How does an antibody hold a surface where acidic side chains sit among greasy ones? This site, on a HAD superfamily hydrolase from Fructilactobacillus fructivorans, mixed aspartates and glutamates with valine, proline and aromatic rings, across helices and the loops between them. A binder had to cover the nonpolar parts while compensating charged groups for the water they lost.

The target sequence: MVNAIWDFDGTLFNTYPYMVTSFCKALDENGVSDVNFDSESIYEDMRIHSLGASETKYCASFNINRDQFSRSYKQFERDEVMLAKPFAGVRAVLSDVIGTGGSNGLLTHRDDQAITLLNDFDLKNCLLVL

The starting antibody Fv: VH: QVQLKQSDAELVKPGASVKISCKASGYFFPQGPLHWVKQKPEQGLDWIGYIIPFSGYTKYNEKFKDKVTLTADKSSSTASMHLNSLTSEDSAVYFCKRPSNYITYWGQGTTLTVSS VL: DILMTQSHKFMSTSVGDRVSITCKASQDLGNYLAWYQQKPGRSPKVLIYSASNRYTGVPDRFTGSGSGTDFTLTISNVQSEDLTDYFCQQNLRTHDTFGVGTKLELK

The two are predicted to dock like this:
């Protein structure tokens, strides 16, 4: 019997590329031309550290109000992240855990969009939201 | 090394449509925004817009939004600019460009000639 | 939109001279300005970024100065290959805007 706890972003769903797109749009809305940053560096910062750390770093670099930036980011992310898909093999792995008699837990800071995406791909029934 | 290679010059008739392409190499094409600019003699450069290939997100200069459609094909690392309902005012050199880290990489340009 | 103005469309000079090309912005850019060189039939080539930083491989006879709304590209000891077009671009906003250019010609 195997039990597993899963993260959503960058684990079940390939969300980081859409988060990076939303971050770049938020920089643009806050007056930063895209010649002044590198999307590949933002991607690595988010993966290695966090969205919050990336917001702190780039807002400090460009003298942007952090709360204003976070609002811009969330506005763009709302639509962009809904384009994300599960990584290949996710259904099979969740099903294998259930097949042993175990259960899958979901532990995420993401809002109801995670549930919407899980339902869109028929994965919600494979997980218990913690 | 970042390289942007554009499609060959085009000679087209008024009212037609055309596609100008830009093949990218030397960076992760899907995440990098790709911009397009128009250059006419004596009128300088006009920014057309950009695309982020991974998501398909586009932003247009209002001047061009009814004339131009930007697309990208991630598998071939190729961005395309579609111009519709061509007139002599569309005759220009068109550049793709990738701004990053305080510099911009430019394609070689594609000359479009609209002639009856 | 940020308007970029280059007041001289043409400037005459001689090899070995010093020439200054100006660019004015309709709003404060800080140092978010680039200078480009463009030869006939070629794509633009960056010379200066962030108002005063010379791009790698650009000869040191090219100098950028200024901030805010007034910017200058200075070419010392003009060479024959420098007799071409120069334009500025604001790097503050993604909606790129460009000076119309200054053509440097032989006197």
């Amino acid at each position: 019997m195997v039990n597993a706890i899963w993260d959503f972003d960058g684990t079940l769903f390939n969300t980081y590329p859409y988060m990076v797109t939303s971050f770049c749009k938020a920089l643009d809305e806050n007056g930063v031309s895209d010649v002044n940053f590198d999307s590949e560096s933002i991607y690595e910062d988010m993966r290695i550290h966090s969205l919050g750390a990336s917001e702190t770093k780039y807002c400090a670099s460009f003298n942007i109000n952090r709360d204003q930036f976070s609002r811009s980011y969330k506005q763009f992310e709302r639509d962009e992240v809904m384009l994300a898909k599960p990584f290949a093999g996710v259904r099979a792995v969740l099903s294998d855990v259930i097949g042993t008699g175990g259960s899958n837990g979901l532990l995420t800071h993401r809002d109801d969009q995670a549930i919407t995406l899980l339902n869109d791909f028929d994965l919600k029934n494979c997980l218990l939201v913690l | 090394q970042v390289q942007l290679k554009q499609s060959d010059a085009e000679l087209v008739k008024p009212g037609a449509s055309v596609k100008i392409s830009c093949k990218a190499s030397g960076y992760f094409f899907p995440q990098g925004p790709l911009h397009w600019v128009k250059q006419k003699p004596e009128q300088g450069l006009d920014w057309i817009g950009y695309i982020i290939p991974f998501s398909g997100y586009t932003k247009y200069n209002e001047k061009f939004k009814d004339k131009v459609t930007l697309t990208a094909d991630k598998s071939s690392s190729t961005a395309s600019m579609h111009l519709n309902s061509l007139t002599s005012e569309d005759s220009a050199v068109y550049f793709c460009k990738r701004p990053s880290n305080y510099i911009t990489y430019w394609g070689q340009g594609t000359t479009l000639t609209v002639s009856s | 939109d940020i308007l970029m103005t280059q007041s001289h469309k043409f400037m005459s000079t001689s090899v070995g001279d010093r020439v200054s090309i100006t660019c004015k912005a309709s709003q404060d850019l800080g140092n978010y300005l680039a200078w480009y060189q463009q030869k006939p039939g070629r794509s633009p080539k960056v010379l200066i970024y962030s108002a005063s930083n010379r791009y790698t491989g650009v000869p040191d006879r090219f100098t950028g100065s200024g901030s805010g709304t007034d910017f200058t590209l200075t070419i010392s000891n003009v060479q024959s290959e420098d007799l071409t077009d120069y334009f500025c671009q604001q790097n503050l906003r993604t909606h790129d805007t460009f000076g119309v250019g200054t053509k440097l010609e032989l006197k």

All structures and binding outcomes here were computed, not measured. Residues are numbered sequentially along each chain, and antibody positions are labelled heavy or light. Each variant was built on the best design so far, called the template.

In the starting model, heavy CDR-H3 and light CDR-L3 gripped the target's stretch from Ser33 to Asp38, largely through hydrogen bonds. Heavy CDR-H2 lay against the target's helical face from Pro17 to Asp28, and CDR-H1 reached target Glu40.

## Heavy P99Y and N101G

The variant with heavy P99Y and N101G was a weaker predicted binder than the template. Heavy Pro99 had rested against target Val35, while heavy Asn101 had bonded to that valine backbone to backbone. Afterwards the antibody could not be placed reliably. Losing a rigid proline and gaining a flexible glycine may have unsettled CDR-H3, though neither substitution was tested alone. Both were dropped.

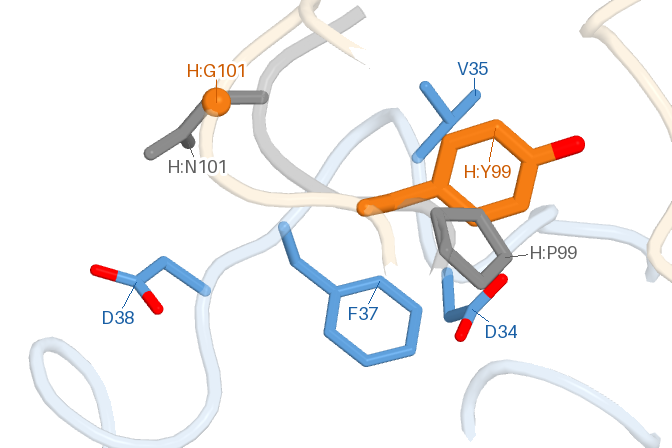
Heavy P99Y and N101G, with old side chains in gray, new ones in orange, and target Asp34, Val35, Phe37 and Asp38 in blue. Dashes in these pictures mark polar contacts in a single prediction; the text counts only contacts that most of the models share.

## Light L92P and R93Y

Light L92P and R93Y, applied together, yielded a looser binder in the prediction and were discarded. Light Leu92 had shared a backbone hydrogen bond with target Ser33, and light Arg93 had touched target Gly31. The variant's binding geometry was uncertain. Proline lacks an amide hydrogen and restricts the backbone, so it may have distorted CDR-L3, but the tyrosine could also have contributed.

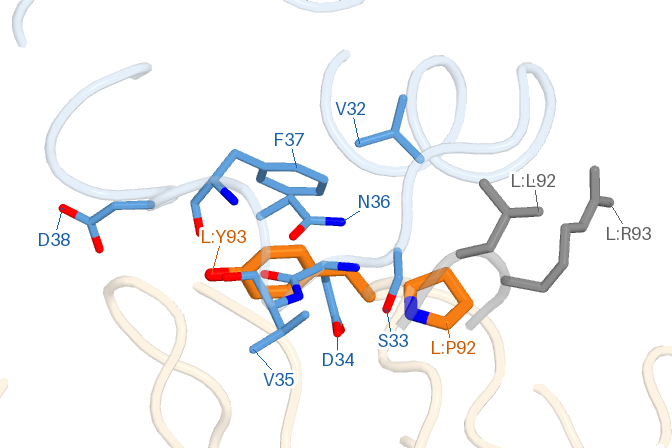
Light L92P and R93Y laid onto the earlier design's pose, beside target Val32 through Asp38.

## Heavy Y50R

Heavy Y50R made the antibody bind about as well as before, according to the model. Heavy Tyr50 had only grazed target Asp28, whereas the arginine formed a salt bridge with target Asp34. Meanwhile, light Leu92 lost its backbone bond to target Ser33. That loss, or the cost of stripping water from the charges, may have cancelled the gain. The template kept its tyrosine.

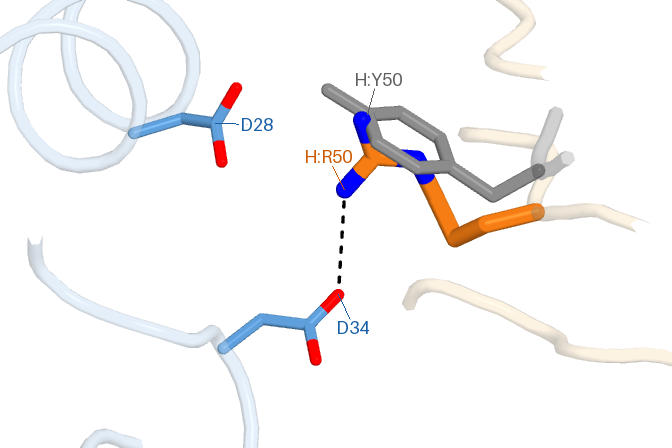
Heavy Y50R with target Asp28 and Asp34.

## Heavy S100Y

Grafting heavy S100Y onto the template left its predicted grip essentially unchanged. The serine's hydrogen bond to target Asp38 gave way to tyrosine packing against the same residue, and heavy Tyr50 gained a hydrogen bond to target Asp28. The serine's bond therefore looked replaceable, but the substitution was not kept.

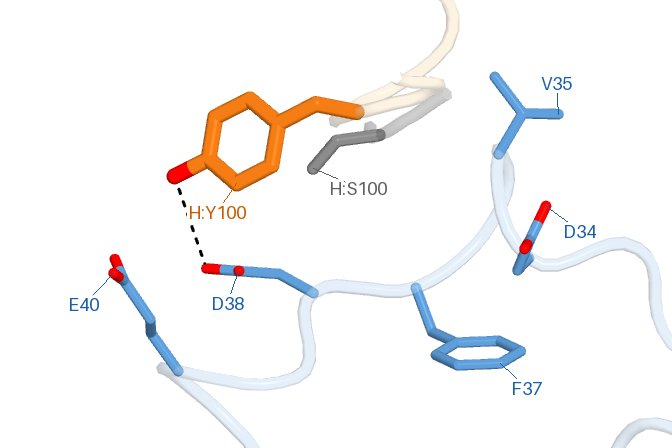
Heavy S100Y near target Asp34, Val35, Phe37, Asp38 and Glu40.

## Light N91D

When light N91D was introduced, the computed complex was weaker. Light Asn91 had nestled against target Val35 and made a backbone hydrogen bond with target Asn36. With aspartate, no dependable arrangement emerged. The two side chains are nearly the same shape, so a plausible cause was the added negative charge near an already acidic stretch. Asparagine stayed.

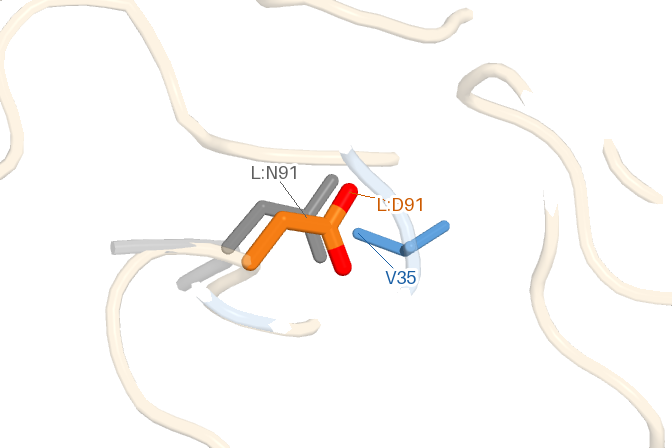
Light N91D beside target Val35.

## Heavy F28T

The modeled complex suggested that heavy F28T tightened binding relative to the template. In CDR-H1, heavy Phe28 had leaned on target Glu40 and made a backbone hydrogen bond to it. Threonine preserved those contacts and added a side-chain hydrogen bond, probably helpful because a hydroxyl suits a carboxylate better than a phenyl ring does.

Elsewhere, heavy Tyr50 bonded to target Asp28, heavy Ser55 met target Thr21, and heavy Gln31 shifted from target Val20 to Tyr43. This variant became the template.

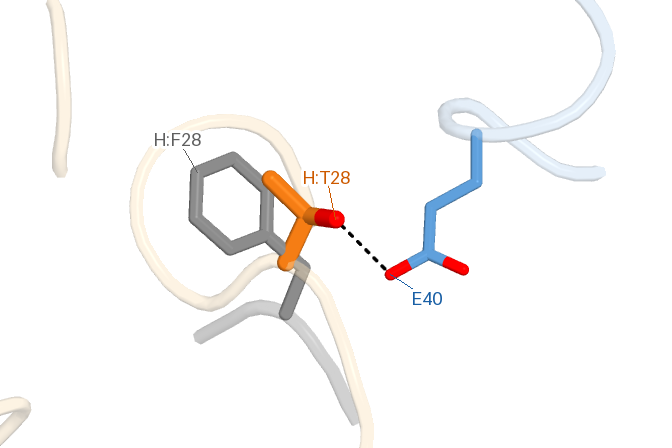
Heavy F28T beside target Glu40.

## Heavy S100P and Y102G

With heavy S100P and Y102G, the antibody was a far weaker predicted binder than the template. Heavy Ser100 had bonded to target Asp38, while heavy Tyr102 had paired with the backbone of target Val35 and covered target Asn36. The model found no convincing placement for the variant. Constraining one part of CDR-H3 while freeing another may have spoiled its backbone alignment, and the pair was rejected.

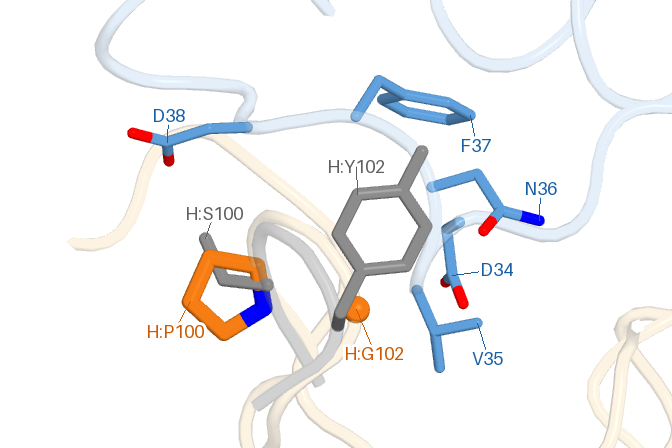
Heavy S100P and Y102G with target Asp34 through Asp38.

## Heavy Y102G

Heavy Y102G, applied alone, yielded a looser modeled binder and was also set aside. Glycine retained the backbone bond to target Val35 but lost the packing against target Asn36, and heavy Gln31 parted from target Tyr43. The ring thus seemed useful in its own right. The steeper fall in the previous variant suggested that proline had done additional harm.

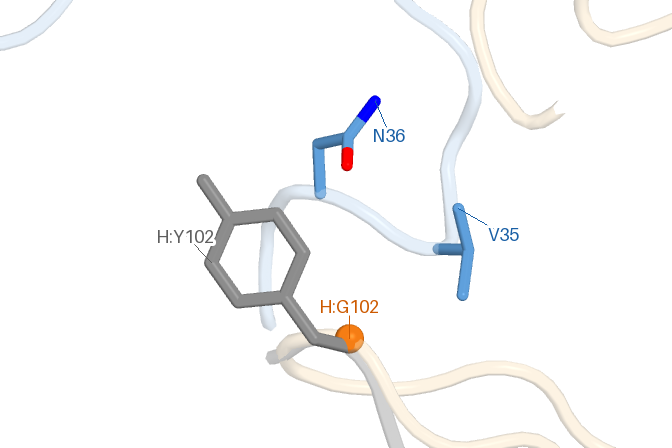
Heavy Y102G with target Val35 and Asn36.

## Light N91R and T94L

Light N91R with T94L made predicted binding much worse. The substitutions replaced light Asn91, beside target Val35 and Asn36, and light Thr94, which had hydrogen-bonded to target Asp28. The resulting complex was too uncertain to read contacts from. Arginine may have been too bulky, and leucine has no hydroxyl to offer, but their effects could not be separated. Neither was retained.

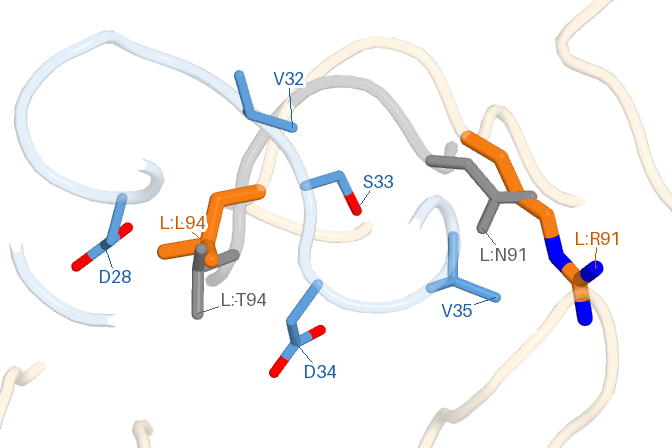
Light N91R and T94L near target Asp28 and Val32 through Val35.

## Heavy S55E and S100A

Grafting heavy S55E and S100A onto the template improved its computed grip. Heavy Ser55 had simply touched target Tyr18 and Thr21. The longer glutamate hydrogen-bonded to Thr21 and formed a salt bridge with target Lys25, a positive spot on this acidic site. Heavy Ala100 traded serine's hydrogen bond to target Asp38 for packing.

Nearby, heavy Ile52 gained contact with target Lys25, and heavy Phe54 with target Thr21. The salt bridge was an appealing explanation, although no variant isolated it. Both substitutions were carried forward.

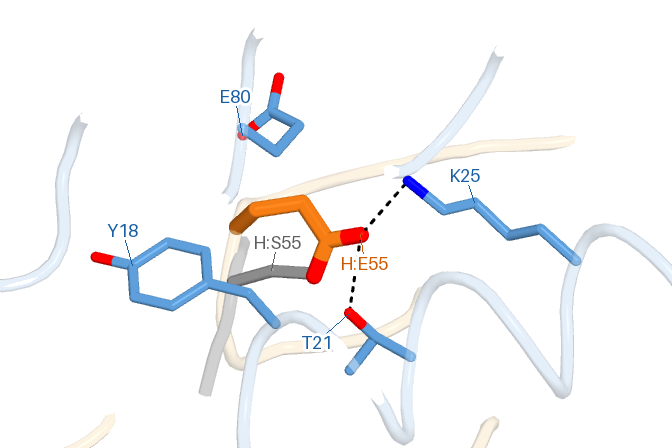
Heavy S55E with target Tyr18, Thr21, Lys25 and Glu80.

## Heavy P33L

When heavy P33L was introduced, the predicted complex was tighter. In CDR-H1, heavy Pro33 had contacted target Asp34. Leucine kept that contact and extended to target Cys24, plausibly filling spare room with nonpolar surface. Target Ser33 also regained its backbone bond with light Leu92 and picked up contact with light Thr94. The improvement came despite heavy Glu55 now lying near the like-charged target Glu80, and leucine joined the template.

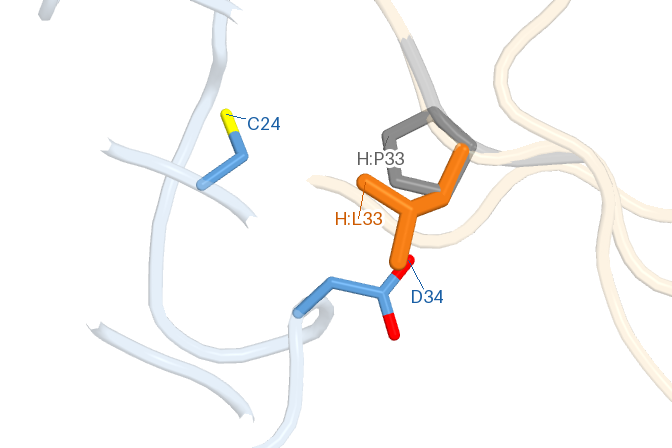
Heavy P33L with target Cys24 and Asp34.

## Heavy I103D

The modeled complex suggested that heavy I103D did not appreciably change binding. Both isoleucine and aspartate merely brushed target Val35, so this CDR-H3 position was probably too peripheral for the new charge to matter. The template was left as it was.

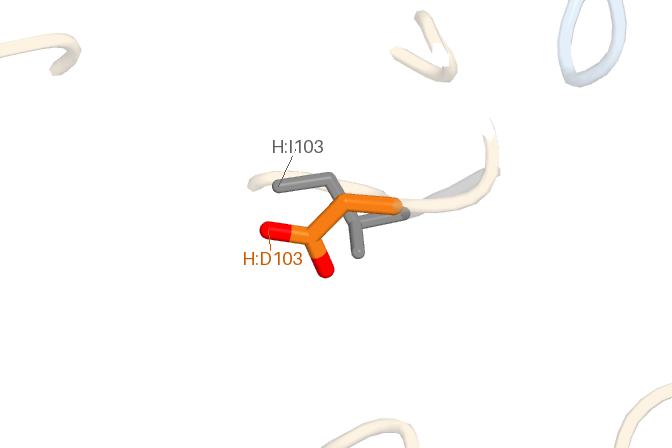
Heavy I103D, with no target residue close enough to be drawn.

## Light L92K

The variant with light L92K was comparable to the template in predicted binding. Lysine made the same main-chain hydrogen bond to target Ser33 that leucine had. Such a bond can survive a new side chain if the loop holds its shape, which the earlier proline-containing variant may not have done. Leucine remained.

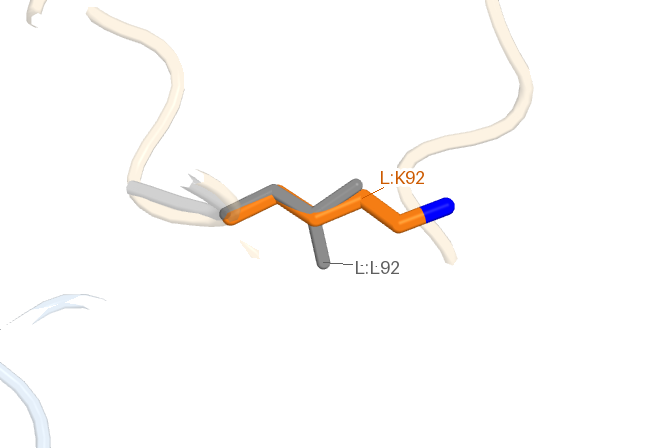
Light L92K, with no target residue near enough to show.

## Heavy I52S and A100K

Heavy I52S and A100K together yielded a far looser binder in the model. Heavy Ile52 had lain across target Thr21 and Lys25, while serine scarcely reached Thr21. Heavy Lys100 stayed against target Asp38 and added a salt bridge to target Glu40. However, heavy Thr28 lost its packing on that glutamate, and heavy Gln31 lost target Pro17 and Thr21. The new charge pair apparently could not repay the lost packing, and both substitutions were discarded.

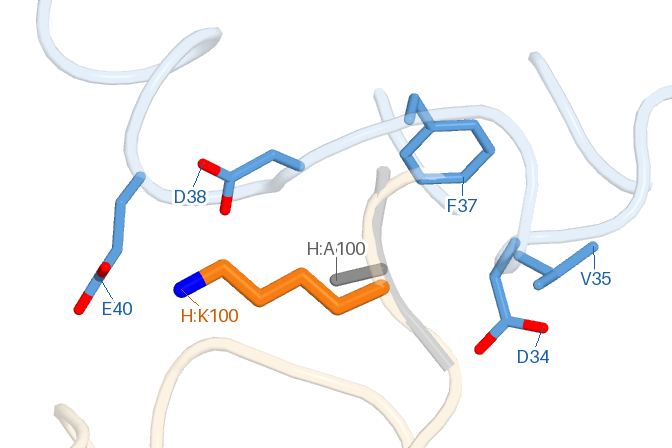
Heavy A100K near target Asp34, Val35, Phe37, Asp38 and Glu40.

## Heavy F54L and light R93S

Heavy F54L with light R93S made the antibody bind better in the prediction, and both entered the template. Heavy Leu54 covered target Pro17, Tyr18 and Thr21, just as phenylalanine had. Light Ser93, like the arginine before it, hardly met target Ser33, and heavy Gln31 lost contact with target Thr21. These contacts did not explain the gain or reveal which substitution produced it.

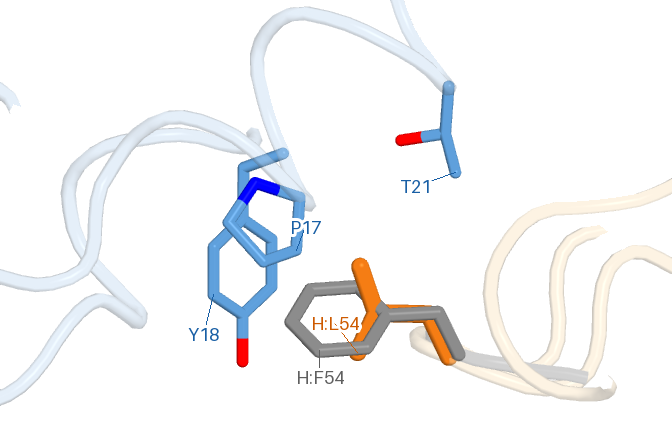
Heavy F54L with target Pro17, Tyr18 and Thr21.

## Heavy N101Q

Grafting heavy N101Q onto the template left its expected grip about the same. Glutamine preserved the backbone bonds to target Val35 and Phe37 but gave up asparagine's hydrogen bond and packing with target Asp38. Heavy Tyr50 also lost packing against target Asp28. The backbone seemed to matter more here than the side-chain contacts, and asparagine was kept.

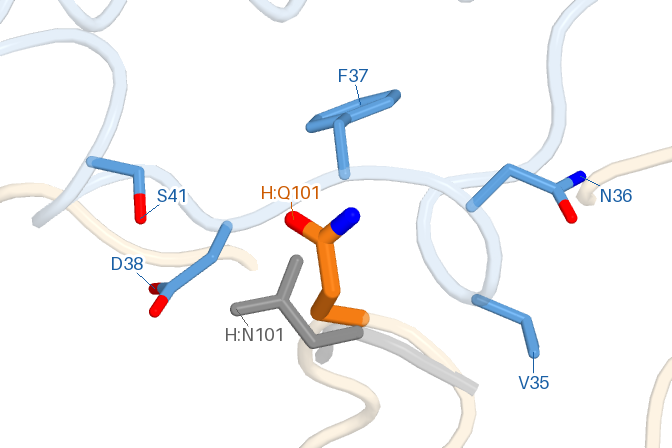
Heavy N101Q with target Val35 through Asp38 and Ser41.

## The resulting design

The best design carried heavy F28T, P33L, F54L, S55E and S100A, plus light R93S. It was predicted to bind far better than the starting antibody, with a confidently modeled interface.

Its sequence: VH: QVQLKQSDAELVKPGASVKISCKASGYTFPQGLLHWVKQKPEQGLDWIGYIIPLEGYTKYNEKFKDKVTLTADKSSSTASMHLNSLTSEDSAVYFCKRPANYITYWGQGTTLTVSS VL: DILMTQSHKFMSTSVGDRVSITCKASQDLGNYLAWYQQKPGRSPKVLIYSASNRYTGVPDRFTGSGSGTDFTLTISNVQSEDLTDYFCQQNLSTHDTFGVGTKLELK

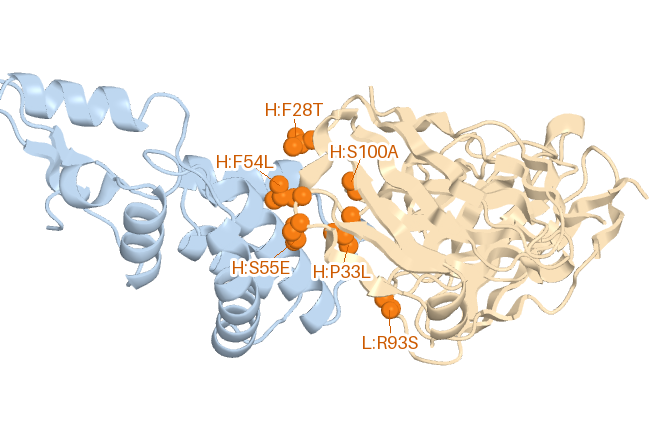
The whole final complex, with the target in pale blue, the antibody in pale orange and side chains that differ from the start as orange spheres.

## What this target wants from a binder

The predictions favored keeping the backbone hydrogen bonds that heavy Asn101, heavy Tyr102, light Asn91 and light Leu92 made along target Ser33 to Phe37. They preferred tyrosine to glycine at heavy 102 and a neutral amide to an acid at light 91.

Around that core, the favored design gave target charges well-placed partners: a hydroxyl at heavy 28 for Glu40 and a carboxylate at heavy 55 for Lys25. Heavy His35, Lys59 and Arg98 met target Asp34, Asp28 and Asp38 respectively, though they were never varied. Aliphatic side chains at heavy 33, 52 and 54 covered the helical face, with only the leucine at heavy 33 tested alone.

The models argued against new prolines or glycines among the contacting residues of CDR-H3 and CDR-L3, and against enlarging light 91 and 94 together. Nor did they reward simply adding positive charge to face this acidic site: a new salt bridge accompanied better predicted binding only when the surrounding contacts largely held.